Target, a c-type cytochrome from Leptothrix ochracea: MISRSIPAMLWMAIWLTACAPSAPTGADANDKVQVQLGKTIYAQRCASCHGAALEGQPEWQSRKADGKLPAPPHDGSGHTWHHDDKTLFEITQNGLEKYAGPNYATDMPRFAGVLSPAETWAVLAYIKSTWPTDVAQHQRSLNR

Starting antibody Fv: VH: QITLKESGPTLVKPTQTLTLTCTVSGFSLLLSYIHWIRQPPGKALEWLGVIYPDSYTDYNAAFMSRLTITKDNSKNQVVLTMNNMDPVDTATYYCARQFEGPLEIDYWGQGTLVTVSS VL: DIQMTQSPSSLSASVGDRVTITCKASQDISHRLAWYQQKPGKAPKLLIYDASKRETGVPDRFSGSGYGTDFTFTISSLQPEDIATYFCQQYRNYPYTFGQGTKLEIK

A model of the two together, with the target as the first chain:
Amino acid sequence: MISRSIPAMLWMAIWLTACAPSAPTGADANDKVQVQLGKTIYAQRCASCHGAALEGQPEWQSRKADGKLPAPPHDGSGHTWHHDDKTLFEITQNGLEKYAGPNYATDMPRFAGVLSPAETWAVLAYIKSTWPTDVAQHQRSLNR
Amino acid sequence: QITLKESGPTLVKPTQTLTLTCTVSGFSLLLSYIHWIRQPPGKALEWLGVIYPDSYTDYNAAFMSRLTITKDNSKNQVVLTMNNMDPVDTATYYCARQFEGPLEIDYWGQGTLVTVSS
Amino acid sequence: DIQMTQSPSSLSASVGDRVTITCKASQDISHRLAWYQQKPGKAPKLLIYDASKRETGVPDRFSGSGYGTDFTFTISSLQPEDIATYFCQQYRNYPYTFGQGTKLEIK
Repeated sequence: MISRSIPAMLWMAIWLTACAPSAPTGADANDKVQVQLGKTIYAQRCASCHGAALEGQPEWQSRKADGKLPAPPHDGSGHTWHHDDKTLFEITQNGLEKYAGPNYATDMPRFAGVLSPAETWAVLAYIKSTWPTDVAQHQRSLNR
Repeated sequence: QITLKESGPTLVKPTQTLTLTCTVSGFSLLLSYIHWIRQPPGKALEWLGVIYPDSYTDYNAAFMSRLTITKDNSKNQVVLTMNNMDPVDTATYYCARQFEGPLEIDYWGQGTLVTVSS
Repeated sequence: DIQMTQSPSSLSASVGDRVTITCKASQDISHRLAWYQQKPGKAPKLLIYDASKRETGVPDRFSGSGYGTDFTFTISSLQPEDIATYFCQQYRNYPYTFGQGTKLEIK
């Protein structure tokens, strides 16, 4: 059942973006609004490589002929849940070079300038919302 | 540029505890495994253990009773501690990097000589 | 533990020769095999990963093949700078294990 309540105060929320970024929401897999936004963005920006069902590409654990890894799953069979939220956010925005080292060859783009921070958190919230309980618990423990 | 550097060289007496620090640069420990591997003089390399991106560890059963690997992600440091050293533990000790995924070890430190003698 | 049996233990060859080194795993390791070059007093250098793929910057005279338990490393035309010890390593299961090495000399 889809809510028909769109807050008339949407403009007020935009106007309340303060200079104090101590309040930006992270990825909350229990926030149904954030998750729904994330699902939409995932379908638009992520699913072509990571799979509509988060299953990744065939043979994702083996390098392709060009030496690059195929897109891994974002479900429990992959390794996305091995990292805390902040690391996942930074990889999505700024890419893998900081973590893998210079000249790391990858088809995973940088999303800074394409996805806002809020949109990036929403995608992560959607991904996290699909995880089995034990996977979600493990990943949650990395954020503390 | 990716580098790993082991502390030392180190002289240790039998029964003492070895502590080696691997300092890394050019990548982050948050997405890399760090392995410890040693090579006794004139012998094959021996895998000692590994610390995961999330700080989980796996040890070779032959060494696990006296081996501890820890890390500090913010300092880019991985520490090997090995208790009760014996002259047979004399070897060159290496730390080595595996980027996350089912990948190969791609970068090695230069190695550090550990000599165990009275 | 997976035992890696490498042969030969030493090898003498002339510049320009084709050199072949073999490695046998005691269990199926699929393609999870690497070949390293180690020069005296230096750390191992990765040459081949996934049994057959060359690491970046490795000359094309170095190659590998195999799957499962039987693996081959080849230098198609030996060069003077290729004097080193070469060894295989399986990375399918912990503990990671290494071949004992092949010392390559120029005759």

The site combines a loop carrying Q61, S62 and R63, a helical patch around H79, H82 and H83 with H138 nearby, and a largely nonpolar surface formed by I91, L96, Y99, A100 and Y104. Binder residues are marked HC (heavy chain) or LC (light chain), and unmarked residues are the target's. Numbering runs sequentially along each chain. Every structure and binding outcome here is computed, not measured.

Swapped into the starting design, HC E104→R is predicted to impair binding severely. The original CDR-H3 glutamate forms a salt bridge with target R63. The mutant cannot be placed reliably, so its contacts are unknown, but repulsion between the two arginines is a likely cause. The glutamate stays.

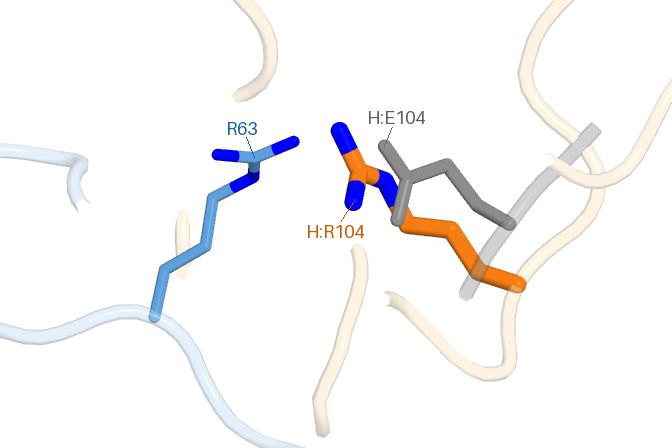
HC E104→R beside target R63, with the old side chain gray, the new one orange and the target blue. Here and below, any dashes link polar atoms that lie close in one sampled model; a bond that most other predictions lack is treated as absent in the text.

With HC F27→R and HC L103→Q, the binder is predicted to hold the target about as firmly. In CDR-H1, the arginine turns glancing contacts into a salt bridge with E90 and packing against target Y99. However, HC S28 loses its backbone hydrogen bond, and the CDR-H3 glutamine gives up leucine's packing against R63 and L69. Gains and losses may cancel, and neither change is kept.

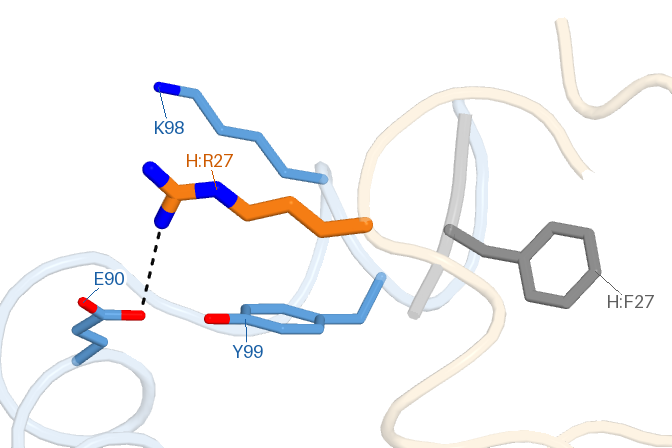
HC F27→R near target E90, K98 and Y99, with the old binder laid onto the new pose.

For HC E100→W, predicted binding suffers. Like the glutamate, this CDR-H3 tryptophan hydrogen-bonds to H79 and H83 and rests against both. Its bulk may shift the surrounding loops, since HC L103 leaves L69 and LC R32 loses its bond to the Q61 backbone. The change is dropped.

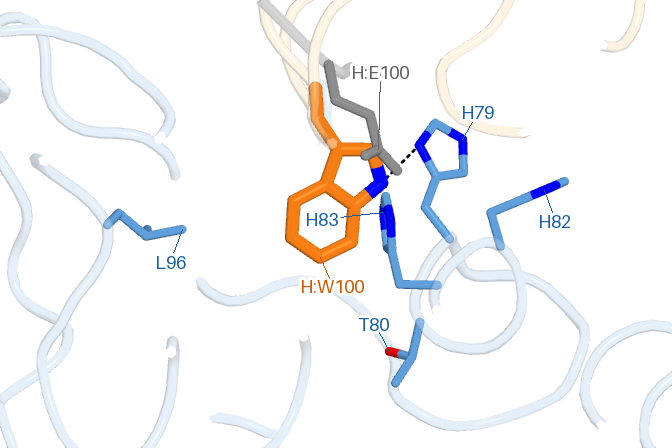
HC E100→W among target H79, H82, H83 and L96.

The HC F99→Y and LC N93→S changes help modelled binding, and this mutant becomes the best design so far. The CDR-H3 tyrosine still meets A100 and Y104 but no longer packs against target Y99. Elsewhere, HC E100 gains a hydrogen bond to H82, and LC R32 switches from Q61 to S62. Neither CDR-L3 residue makes a lasting target contact, and the credit cannot be assigned to either change.

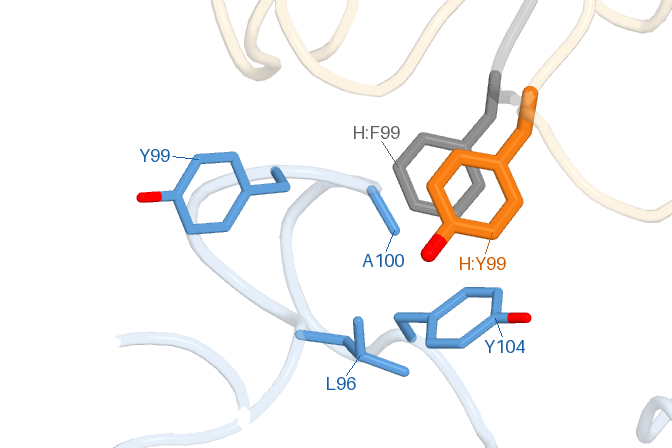
HC F99→Y beside target L96, Y99, A100 and Y104.

Introduced into the best design so far, HC G101→P sharply impairs predicted binding and is discarded. The CDR-H3 glycine only grazes the target, whereas proline sits against W60 and L69. Its neighbours HC P102 and HC L103 lose their packing, though, and LC H31 loses its hydrogen bond to S62. The loop probably needs a backbone shape that glycine allows and proline cannot adopt.

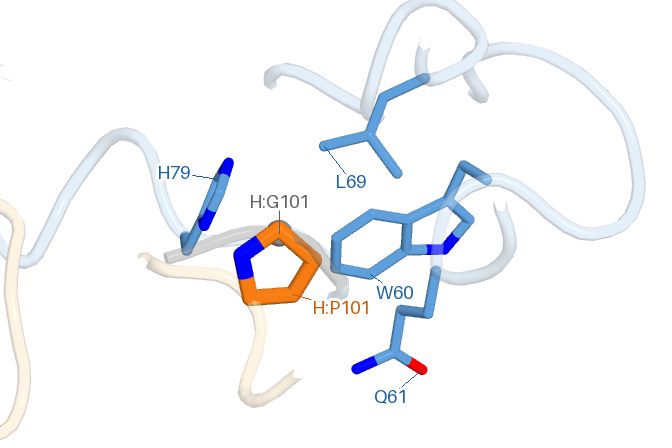
HC G101→P near target W60, Q61, L69 and H79.

With HC S28→F and HC R97→S, the binder is expected to hold the target less firmly, so both are set aside. The CDR-H1 phenylalanine lies against K98 and target Y99 but lacks serine's backbone hydrogen bond to the latter. Shortening the CDR-H3 arginine removes its bond to the A100 backbone. Either loss could outweigh the added packing.

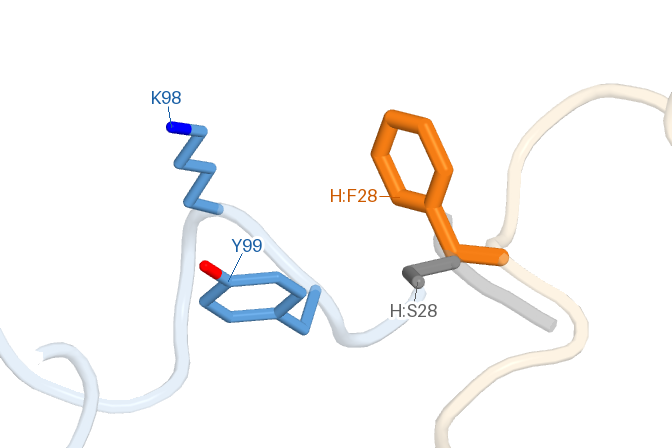
HC S28→F beside target K98 and Y99.

As for HC Y56→R and HC P102→G, computed binding improves, and both are carried forward. In CDR-H2, arginine hydrogen-bonds to H82 where tyrosine had no stable contact. HC D54 also settles against H82, while HC E100 loses its bond to it. In CDR-H3, glycine gives up proline's packing against L69 but may let the loop relax. Either change, or both, could account for the gain.

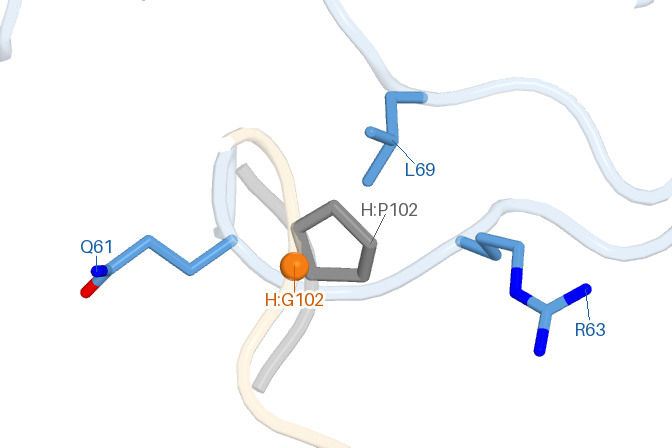
HC P102→G near target Q61, R63 and L69.

The HC Y99→F change helps predicted binding and is kept. Restoring phenylalanine trades contact with L69 for packing against target Y99, while A100 and Y104 stay engaged. In this background, the nonpolar surface seems to prefer a ring without a hydroxyl. The earlier gain with tyrosine may therefore reflect its LC partner change, or the different loop it sat in.

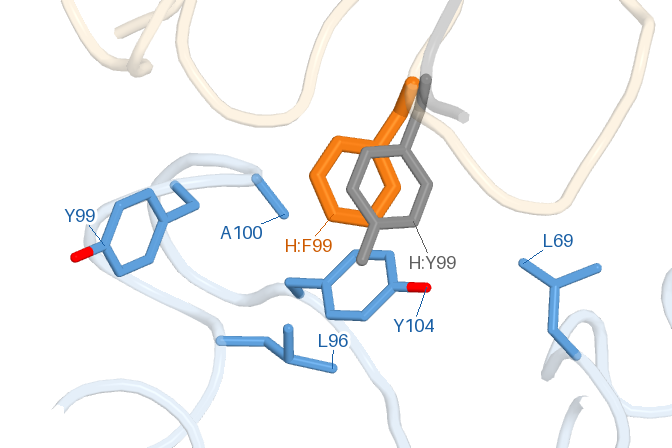
HC Y99→F among target L69, Y99, A100 and Y104.

Swapped into the best design so far, HC R97→F and LC D50→N greatly weaken modelled binding. Phenylalanine cannot replace arginine's hydrogen bond to the A100 backbone. HC L31 also comes away from H83 and I91, and HC I2 from G101. The CDR-L2 asparagine gains a bond to S62, which aspartate only brushes, but this apparently does not compensate. Neither change is retained.

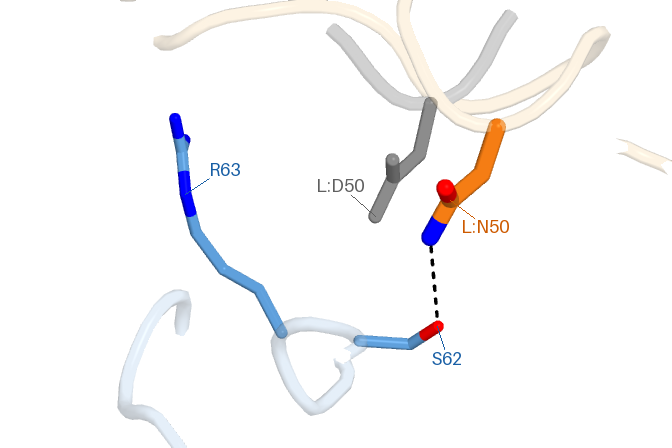
LC D50→N beside target S62 and R63.

With HC S28→M and HC F99→W, the predicted hold on the target is weaker, and both are dropped. Methionine preserves the backbone bond to target Y99 and adds packing against K98. Tryptophan keeps phenylalanine's partners, reaches L96 and hydrogen-bonds to Y104. These richer contacts do not explain the decline.

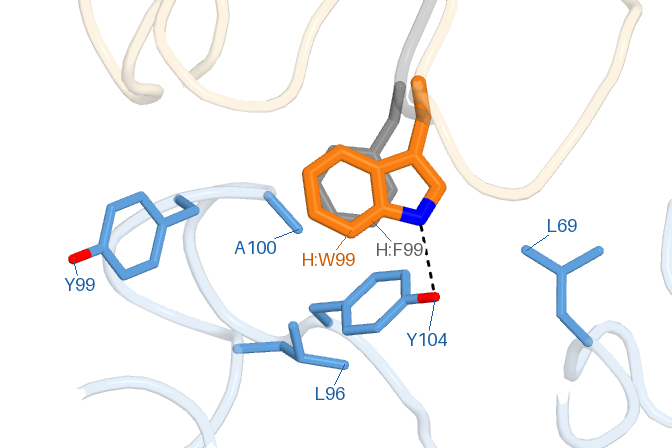
HC F99→W among target L96, Y99, A100 and Y104.

In the case of LC R32→K, predicted binding is essentially unaffected. Both CDR-L1 side chains hydrogen-bond to S62, which suggests that either long, positively charged donor can serve. The best design so far keeps its arginine.

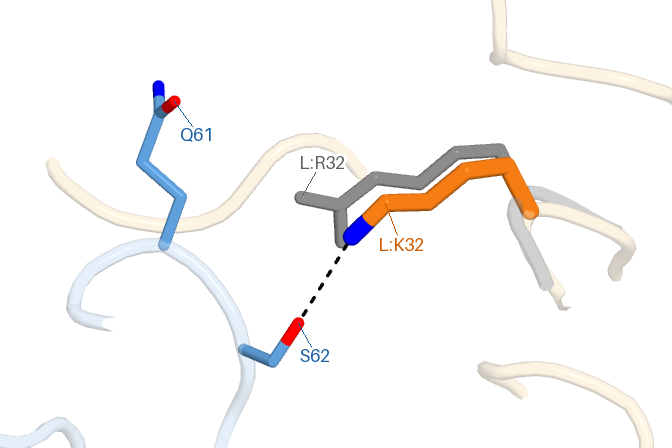
LC R32→K beside target Q61 and S62.

The HC L31→Y and HC L103→Q changes hurt computed binding and are not adopted. The CDR-H1 tyrosine retains leucine's contacts with H83, I91 and target Y99 and extends to H79 and L96, but HC F99 loses its packing against target Y99. The glutamine rests against Q61 as leucine does. Crowding by the larger ring is plausible, although the glutamine may also contribute.

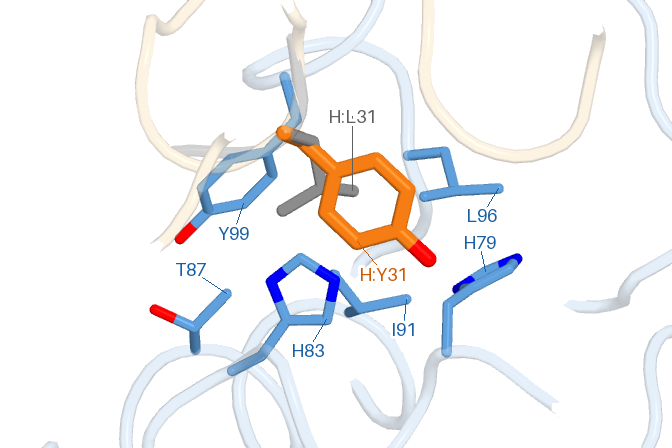
HC L31→Y among target H79, H83, I91, L96 and Y99.

Placed in the best design so far, HC D54→L is predicted to impair binding. Leucine still lies against H82 and L142, but it can only touch H138, where the CDR-H2 aspartate makes a hydrogen bond. HC R56 also loses its bond to H82, so the aspartate may help position that arginine. The aspartate stays.

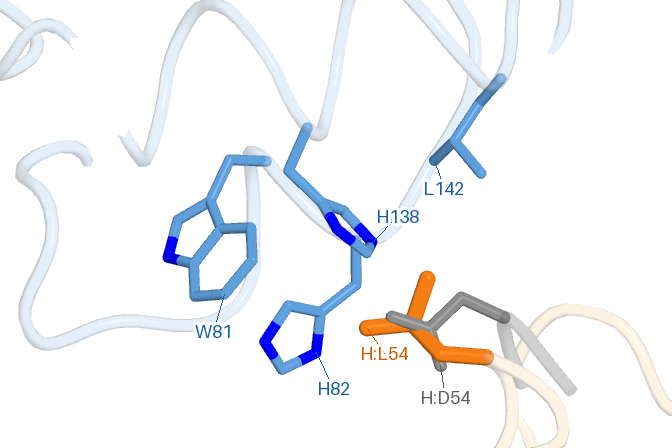
HC D54→L near target H82, H138 and L142.

With HC E104→Y and LC Y49→W, the binder is expected to hold the target far less firmly, and neither is kept. The new tyrosine hydrogen-bonds to R63 and lies against it, but the salt bridge is gone. The LC framework tryptophan packs against R63 like the residue it replaces. Loss of the negative charge would also fit the HC E104→R result, though the tryptophan's effect is not isolated.

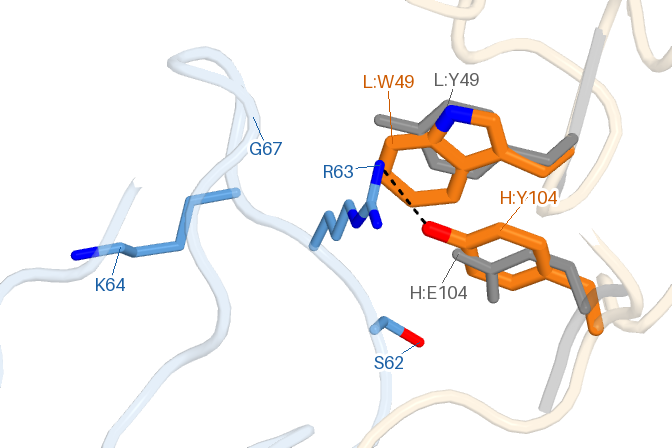
LC Y49→W and HC E104→Y around target S62, R63 and K64.

For HC L30→Y and LC D50→N, modelled binding suffers, so both are left out. The CDR-H1 tyrosine reproduces leucine's backbone hydrogen bond to H83 and its packing against target Y99. This time the asparagine, like the aspartate, only skims S62 and R63. LC K53 loses its bond to the R63 backbone, but packing increases elsewhere, so the contacts offer no clear explanation.

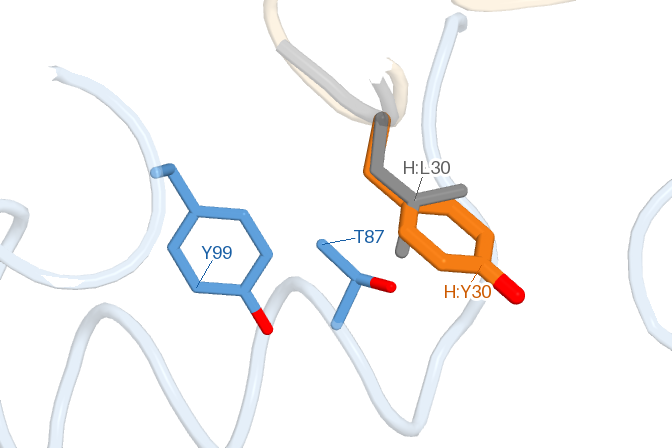
HC L30→Y near target T87 and Y99.

The best design overall carries HC Y56→R, HC P102→G and LC N93→S, with HC F99 back as it began. It is predicted to bind far better than the starting design, and its interface is modelled with confidence.

Final sequence: VH: QITLKESGPTLVKPTQTLTLTCTVSGFSLLLSYIHWIRQPPGKALEWLGVIYPDSRTDYNAAFMSRLTITKDNSKNQVVLTMNNMDPVDTATYYCARQFEGGLEIDYWGQGTLVTVSS VL: DIQMTQSPSSLSASVGDRVTITCKASQDISHRLAWYQQKPGKAPKLLIYDASKRETGVPDRFSGSGYGTDFTFTISSLQPEDIATYFCQQYRSYPYTFGQGTKLEIK

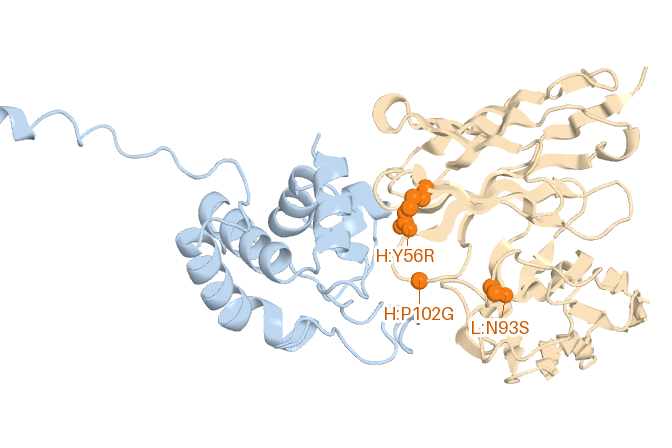
The whole final complex, with the target pale blue, the binder pale orange and the side chains that differ from the start as orange spheres.

The predictions favor a negative charge at HC 104 facing target R63. In the final model, LC E55 also forms a salt bridge with that arginine, LC Y49 lies against it and LC K53 bonds to its backbone. Next door, S62 takes hydrogen bonds from LC H31 and from either arginine or lysine at LC 32.

At the target's histidines, the predictions favor polar partners: HC E100 for H79 and H83, HC D54 for H138 and, on the evidence of a paired change, HC R56 for H82. Around target Y99 they favor moderately sized nonpolar side chains at HC L30, HC L31 and HC F99, flanked by hydrogen bonds from HC S28 and HC R97 to the target's backbone.

The clearest things to avoid are a positive charge at HC 104, proline in place of HC G101, and hydrophobic replacements for HC D54 or HC E100. Paired changes also argue against neutralizing HC E104, removing HC R97 or enlarging the residues around target Y99, where extra contact does not translate into better predicted binding.